Q: What surface does this minibinder cover on its target, a thioredoxin-dependent peroxiredoxin from Acetobacteraceae?

Target sequence: MTVSTLKIGDKAPSFTLAGIGPEGEVKIESSALLGKPYLIYFYPKALTSGCTTQACALRDALPDLRIPQGLELPVFGISPDPLKKLSRFSEKEKLNFTLLSDEDHALAESYGVWVSKTLYGRFFMGIERSSFLIDEKGFISALKRKIRPAEQVEWTKTSLAQLSS

Starting binder: GEEEEEEEEEGEGGSEEELEAARELDELFKKLYERLEKTSKDSEKLEKARDLLQEAYDELEDNEDDPEAVLKIQKKNLEKLEKIAQ

Computed backbone of the complex, before any changes:
Amino acid sequence: MTVSTLKIGDKAPSFTLAGIGPEGEVKIESSALLGKPYLIYFYPKALTSGCTTQACALRDALPDLRIPQGLELPVFGISPDPLKKLSRFSEKEKLNFTLLSDEDHALAESYGVWVSKTLYGRFFMGIERSSFLIDEKGFISALKRKIRPAEQVEWTKTSLAQLSS
Amino acid sequence: GEEEEEEEEEGEGGSEEELEAARELDELFKKLYERLEKTSKDSEKLEKARDLLQEAYDELEDNEDDPEAVLKIQKKNLEKLEKIAQ
């Protein structure tokens, strides 16, 4: 399956997805995010070890992640999990940012991060762990595919610093 | 004297024994998975095995540079697959 690869400078794919914010269920339209940079990251499966490490690191760093306007960086974590599982994940780990449910993986496909994986000769589709920083005009200012959970916070800080220069 | 301390414990992440053990566990998992696919008629059991395979992929990828972690993951996953296959 061949998918176009997004690059720095490309317009971010649009979306409307349901999710779980810090105060409960939300519905996020990407068009309403214009005017502020935001982080959108993709992870394979809620409540798994790597995904928890990544989310908790972001949770802990979020007070120090500032956009040029001086506000906290809006953060959206995307996975194919249903809302009920995302609610459990957010509550268990006390997440302070938004998780969005991409059950049909359409957003992941448009970002090019719904990929073929192979283990023991068996092919299956899944999320390539990845992060994208979107600027206030809706363009990709930084991205990292195959990002490891331990790299998430430092990559985010570096990418934000580039927005201010 | 400084090289002996570095060679045994630091930075390498795995011994030849750990790498060999990981390869053995990997082969055992593969053989059991193949056997389950070929012989089981229980769709729920097969679905659980497929879910385990996908989770194993992501866990191993997240830890691919840490042979000790890879070995622990492979031991855990083989144990899980054995229970599914019972």

A: It covers a patch where the target's Leu119, Tyr120 and Phe124 offer nonpolar surface, flanked by the positive Lys45, Lys117, Arg122, Arg129 and Arg148. The 86-residue binder meets it with helices 2 and 3 and the loop that follows. All structures and outcomes here are computed, not measured.

Q: Would a variant with E34R, E55Q, D58E and D65E bind better or worse than the start?

A: Far worse, by prediction. The original binder residues form salt bridges with the target's Arg122, Lys45, Lys117 and Arg148, respectively. One charge is reversed, one removed and two moved outward, which may disrupt those pairings. No reliable pose emerges, and no substitution can be singled out.

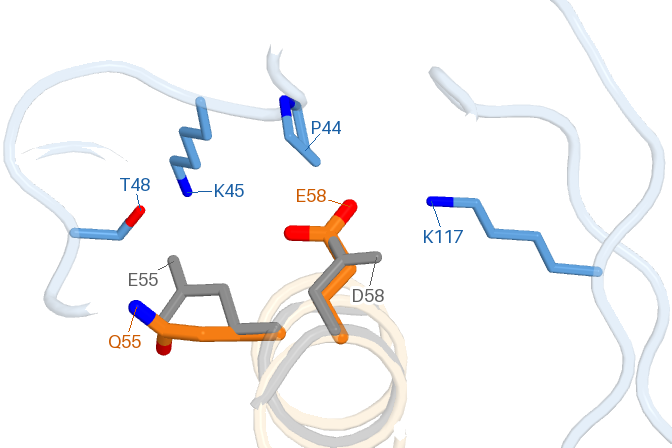
D58E and E55Q overlaid on the earlier pose near Pro44, Lys45, Thr48 and Lys117, with old side chains gray, new ones orange and target residues blue. Only one of the repeated predictions is pictured each time, with dashes for its possible hydrogen bonds; the text counts only contacts that most of the models share.

Q: Could Q54W give a tighter hold?

A: No, the predicted hold is far looser. The binder's Gln54, on helix 3, rests against the target's Phe124. Tryptophan may be too bulky there, but its placement is too uncertain to tell.

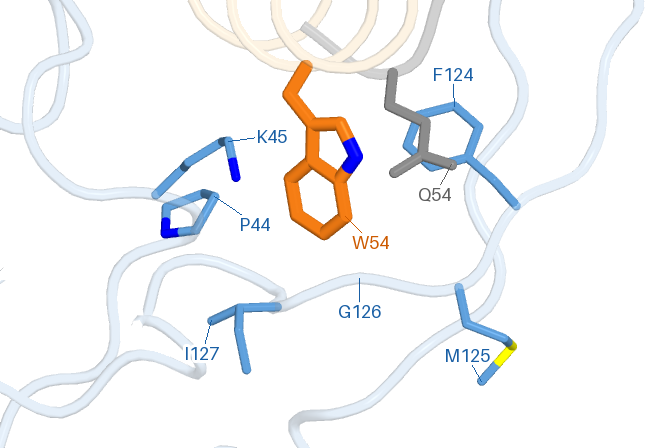
Q54W with the target's Pro44, Lys45, Phe124 and nearby residues.

Q: Should I prioritize Y57H?

A: Yes, predicted binding rises, and this becomes the current lead. On binder helix 3, Tyr57 lies against the target's Lys117, Thr118, Leu119 and Phe124. Histidine keeps all but Thr118, while the binder's Leu53 loses touch with Phe124. The smaller ring may fit more comfortably, though lost contacts alone don't explain a gain.

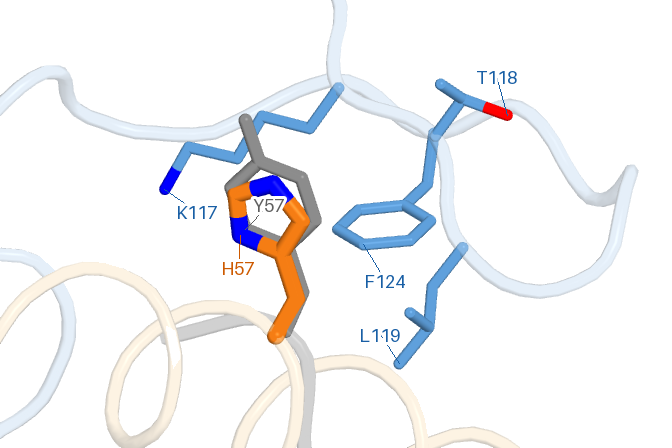
Y57H with the target's Lys117, Thr118, Leu119 and Phe124.

Q: With His57 carried forward, is Q54K better or worse?

A: It is predicted to be far worse than the current lead. Lysine puts a positive charge where the binder's glutamine meets the target's Phe124. No dependable pose results, so the cause stays open.

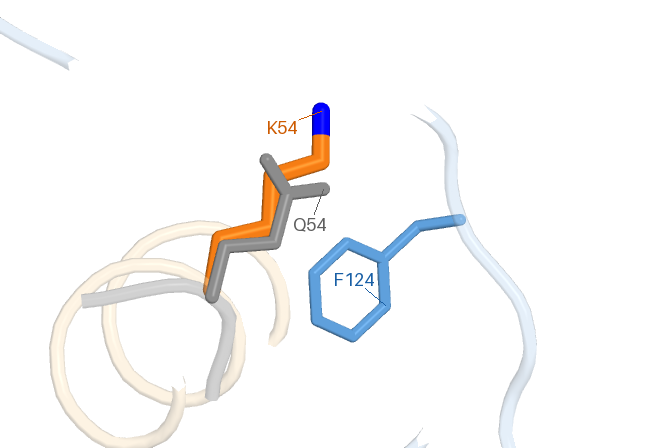
Q54K overlaid on the earlier pose beside the target's Phe124.

Q: Could E37L, Q54I, E55P and D62E together tighten the hold?

A: No, the modelled hold is looser. The binder's Glu37, Glu55 and Asp62 give up salt bridges to the target's Arg122, Lys45 and Arg129, and proline may strain helix 3. Ile54 keeps the target's Phe124 contact and adds Lys45, while the binder's Asp58 switches from Lys117 to Arg129. Lost charge pairing plausibly contributes, but the effects can't be separated.

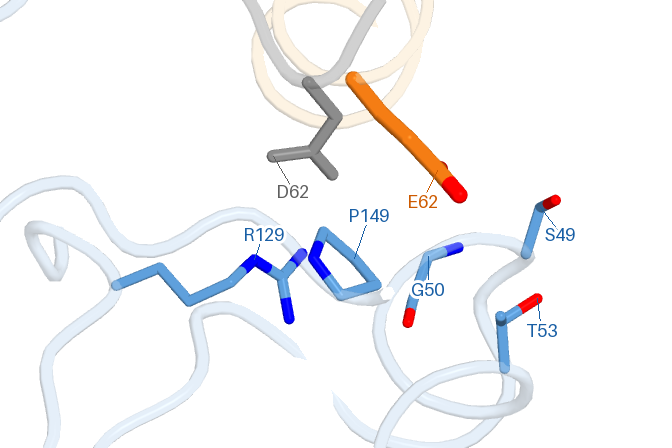
D62E with the target's Arg129, Pro149 and nearby residues.

Q: Is a variant with D26S, F29M, E55D and D62K worth prioritizing?

A: No, predicted binding falls sharply. In the current lead, Asp26 and Phe29 on helix 2 hold the target's Tyr120, while Glu55 and Asp62 pair with its Lys45 and Arg129. Lysine at 62 could repel that arginine, but with four substitutions and no trustworthy pose, that is conjecture.

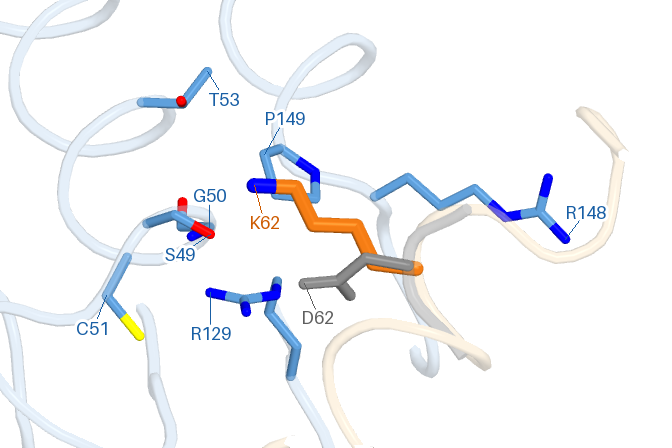
D62K overlaid on the earlier pose near the target's Arg129, Arg148 and Pro149.

Q: Would L53F bind better or worse?

A: Worse, according to the prediction. Leu53, on binder helix 3, nestles against the target's Leu119, Tyr120 and Arg122. Phenylalanine keeps these and adds Phe124, so the contacts don't explain the loss. Perhaps the rigid ring fits less well.

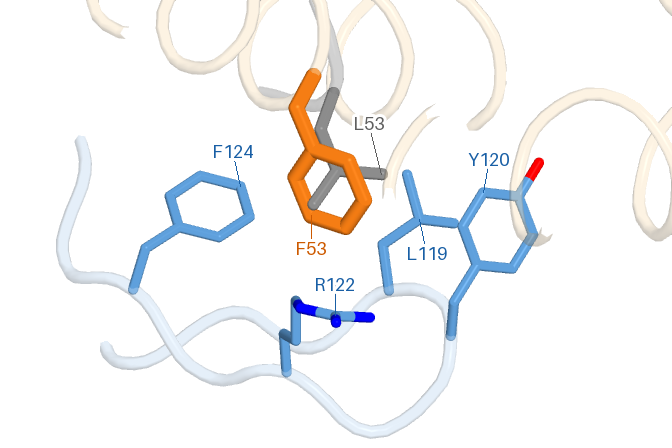
L53F with the target's Leu119, Tyr120, Arg122 and Phe124.

Q: Could E64H strengthen the grip?

A: No, the computed grip stays similar. Glu64, in the binder's loop, pairs with the target's Arg148 at the start but has no stable partner in the current lead. Histidine hydrogen-bonds to Arg148, apparently to little effect, and isn't kept.

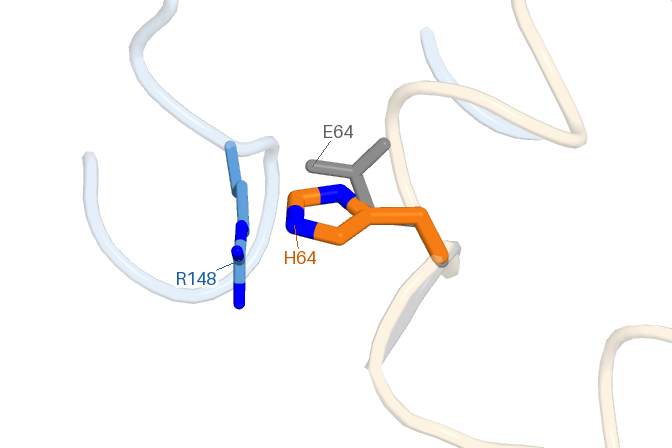
E64H beside the target's Arg148.

Q: Should I prioritize D26N?

A: No, predicted binding falls. The binder's Asp26 hydrogen-bonds to the target's Tyr120. Asparagine still touches the ring but loses the bond, and the binder's Leu53 regaining Phe124 doesn't compensate. A charged carboxylate is probably the better acceptor for the tyrosine hydroxyl.

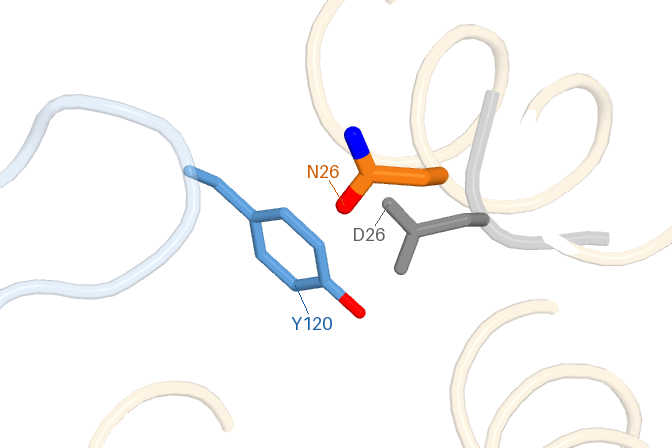
D26N beside the target's Tyr120.

Q: How does D58W compare with the current lead?

A: It is predicted to bind far worse. Asp58, on binder helix 3, touches the target's Pro44 and forms a salt bridge with Lys117. Tryptophan touches both, plus Lys45, but has no charge. Although the binder's Glu61 takes over pairing with Lys117, the site seems to prefer a small acid at 58.

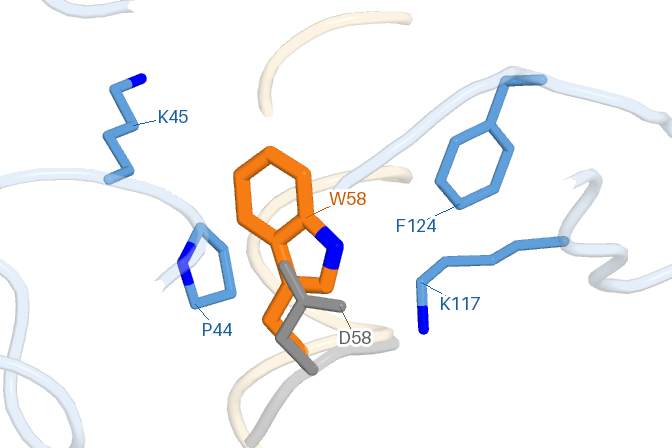
D58W with the target's Pro44, Lys45, Lys117 and Phe124.

Q: Could E6R, D51N, E64P and D65E give a tighter hold?

A: No, a much looser one is expected. The binder's Glu6, on helix 1, and Glu64 have no lasting target contact. Its Asp51 grazes the target's Lys45, and its Asp65 pairs with the target's Arg148. Proline might distort the loop, but no convincing pose is available to show the cause.

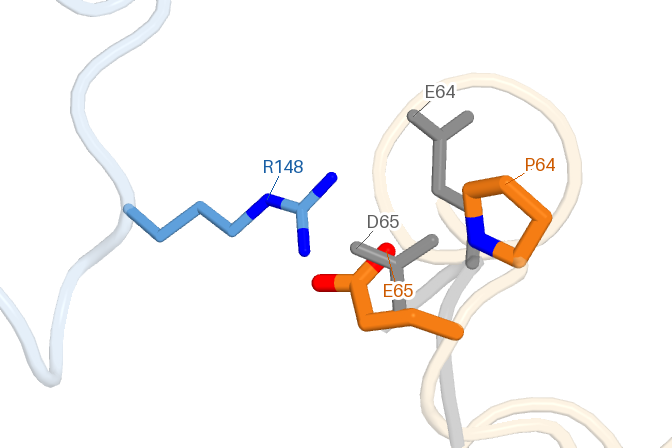
D65E and E64P overlaid on the earlier pose near the target's Arg148.

Q: Should F29Y, D51A, E59A and E64Q get priority?

A: No, predicted binding drops steeply. The binder's Phe29 leans on the target's Tyr120, while Asp51 and Glu59 only brush Lys45 and Ser49. Removing three acids may weaken attraction to this positive surface, but the variant can't be placed reliably, so the reason is unresolved.

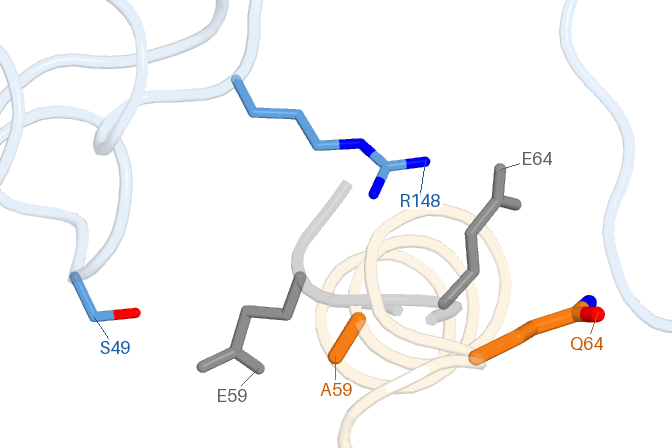
E64Q and E59A overlaid on the earlier pose near the target's Ser49 and Arg148.

Q: Would K30M, Q54K, E64R and D65G together bind better or worse?

A: Better, by prediction, and all four carry forward in the current lead. The binder's Met30 and Lys54 keep their predecessors' contacts with the target's Tyr120 and Phe124, and Leu53 regains Phe124. Gly65 gives up the salt bridge to the target's Arg148. Arg64 lies against that arginine despite their like charges, hydrogen-bonds to it through its own backbone, and also bonds to the target's Lys146 backbone.

Glycine may let the loop settle there, but no substitution can claim the credit. Since Q54K alone fares badly, its effect appears to depend on context.

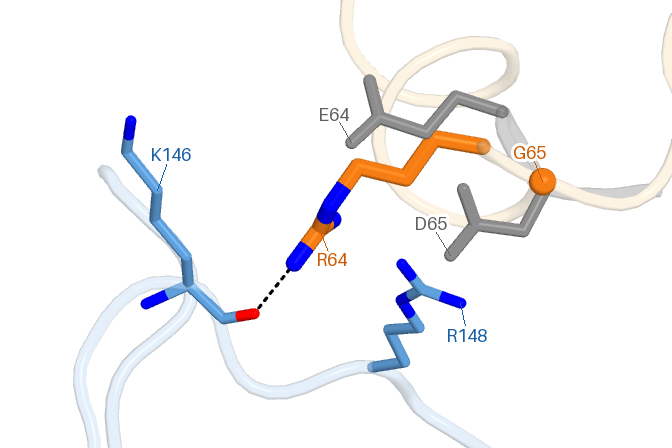
E64R and D65G with the target's Lys146 and Arg148.

Q: Could D51E tighten the hold?

A: No, the predicted hold is about the same, and the substitution isn't kept. The binder's Asp51 now has no steady partner, whereas the longer glutamate reaches the target's Lys45. That salt bridge may add little because the binder's Glu55 already pairs with this lysine.

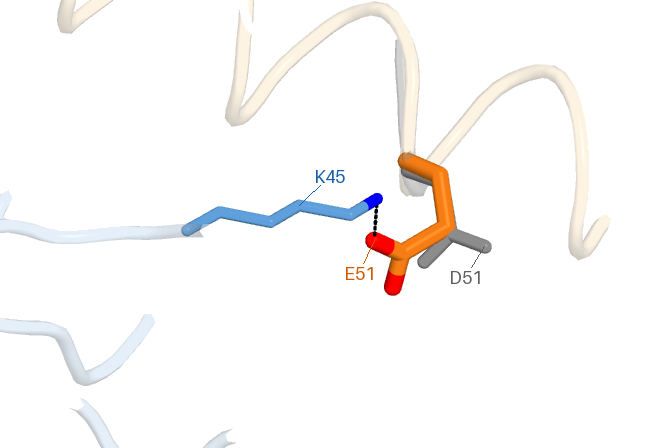
D51E beside the target's Lys45.

Q: Should I prioritize D58I?

A: No, predicted binding falls. Isoleucine keeps the contact with the target's Pro44 but loses the salt bridge to Lys117, while the binder's Glu55 gains packing against Lys45. As with tryptophan, nonpolar contact seems a poor exchange for this charge.

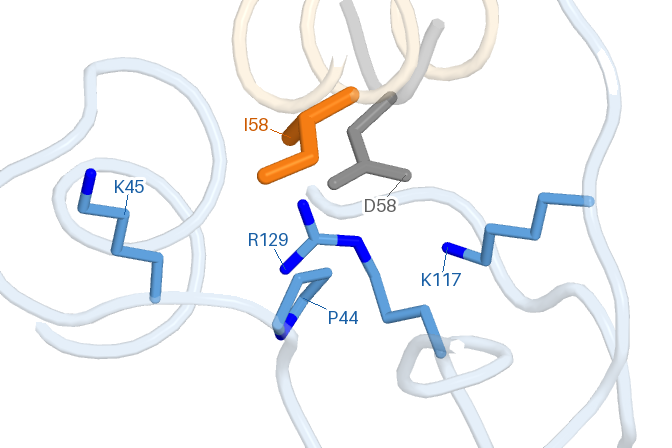
D58I with the target's Pro44, Lys45, Lys117 and Arg129.

Q: Which design is best overall?

A: The one carrying K30M, Q54K, Y57H, E64R and D65G. It is predicted to bind far better than the start, with a confidently modelled interface.

Final binder: GEEEEEEEEEGEGGSEEELEAARELDELFMKLYERLEKTSKDSEKLEKARDLLKEAHDELEDNRGDPEAVLKIQKKNLEKLEKIAQ

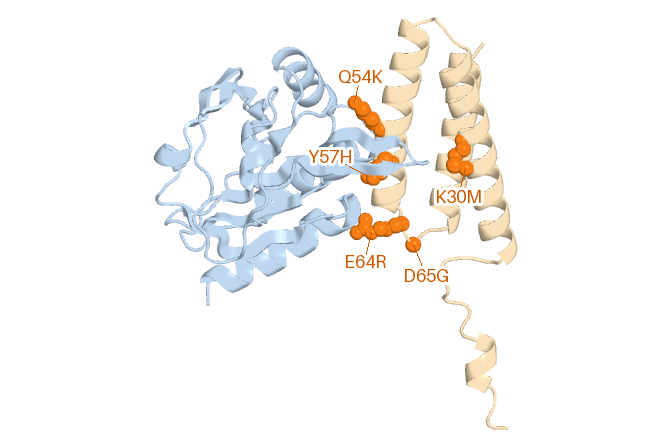
The final complex, with the target pale blue, the binder pale orange and side chains that differ from the start as orange spheres.

Q: What does this target want from a binder?

A: The predictions favor moderately sized side chains on its Leu119 and Phe124: leucine over phenylalanine at binder position 53, and histidine over tyrosine at 57. Around the target's Tyr120, they favor a hydrogen-bonding Asp26, accompanied in the best design by nonpolar Phe29 and Met30.

The binder's acidic Glu37, Glu55, Asp58 and Asp62 pair with the target's Arg122, Lys45, Lys117 and Arg129, with the clearest evidence at 58. Met30, Lys54, Arg64 and Gly65 are supported only as a set.

The predictions argue against tryptophan or a lone lysine substitution at 54, nonpolar residues at 58 and asparagine at 26. Extra contacts alone don't ensure stronger predicted binding.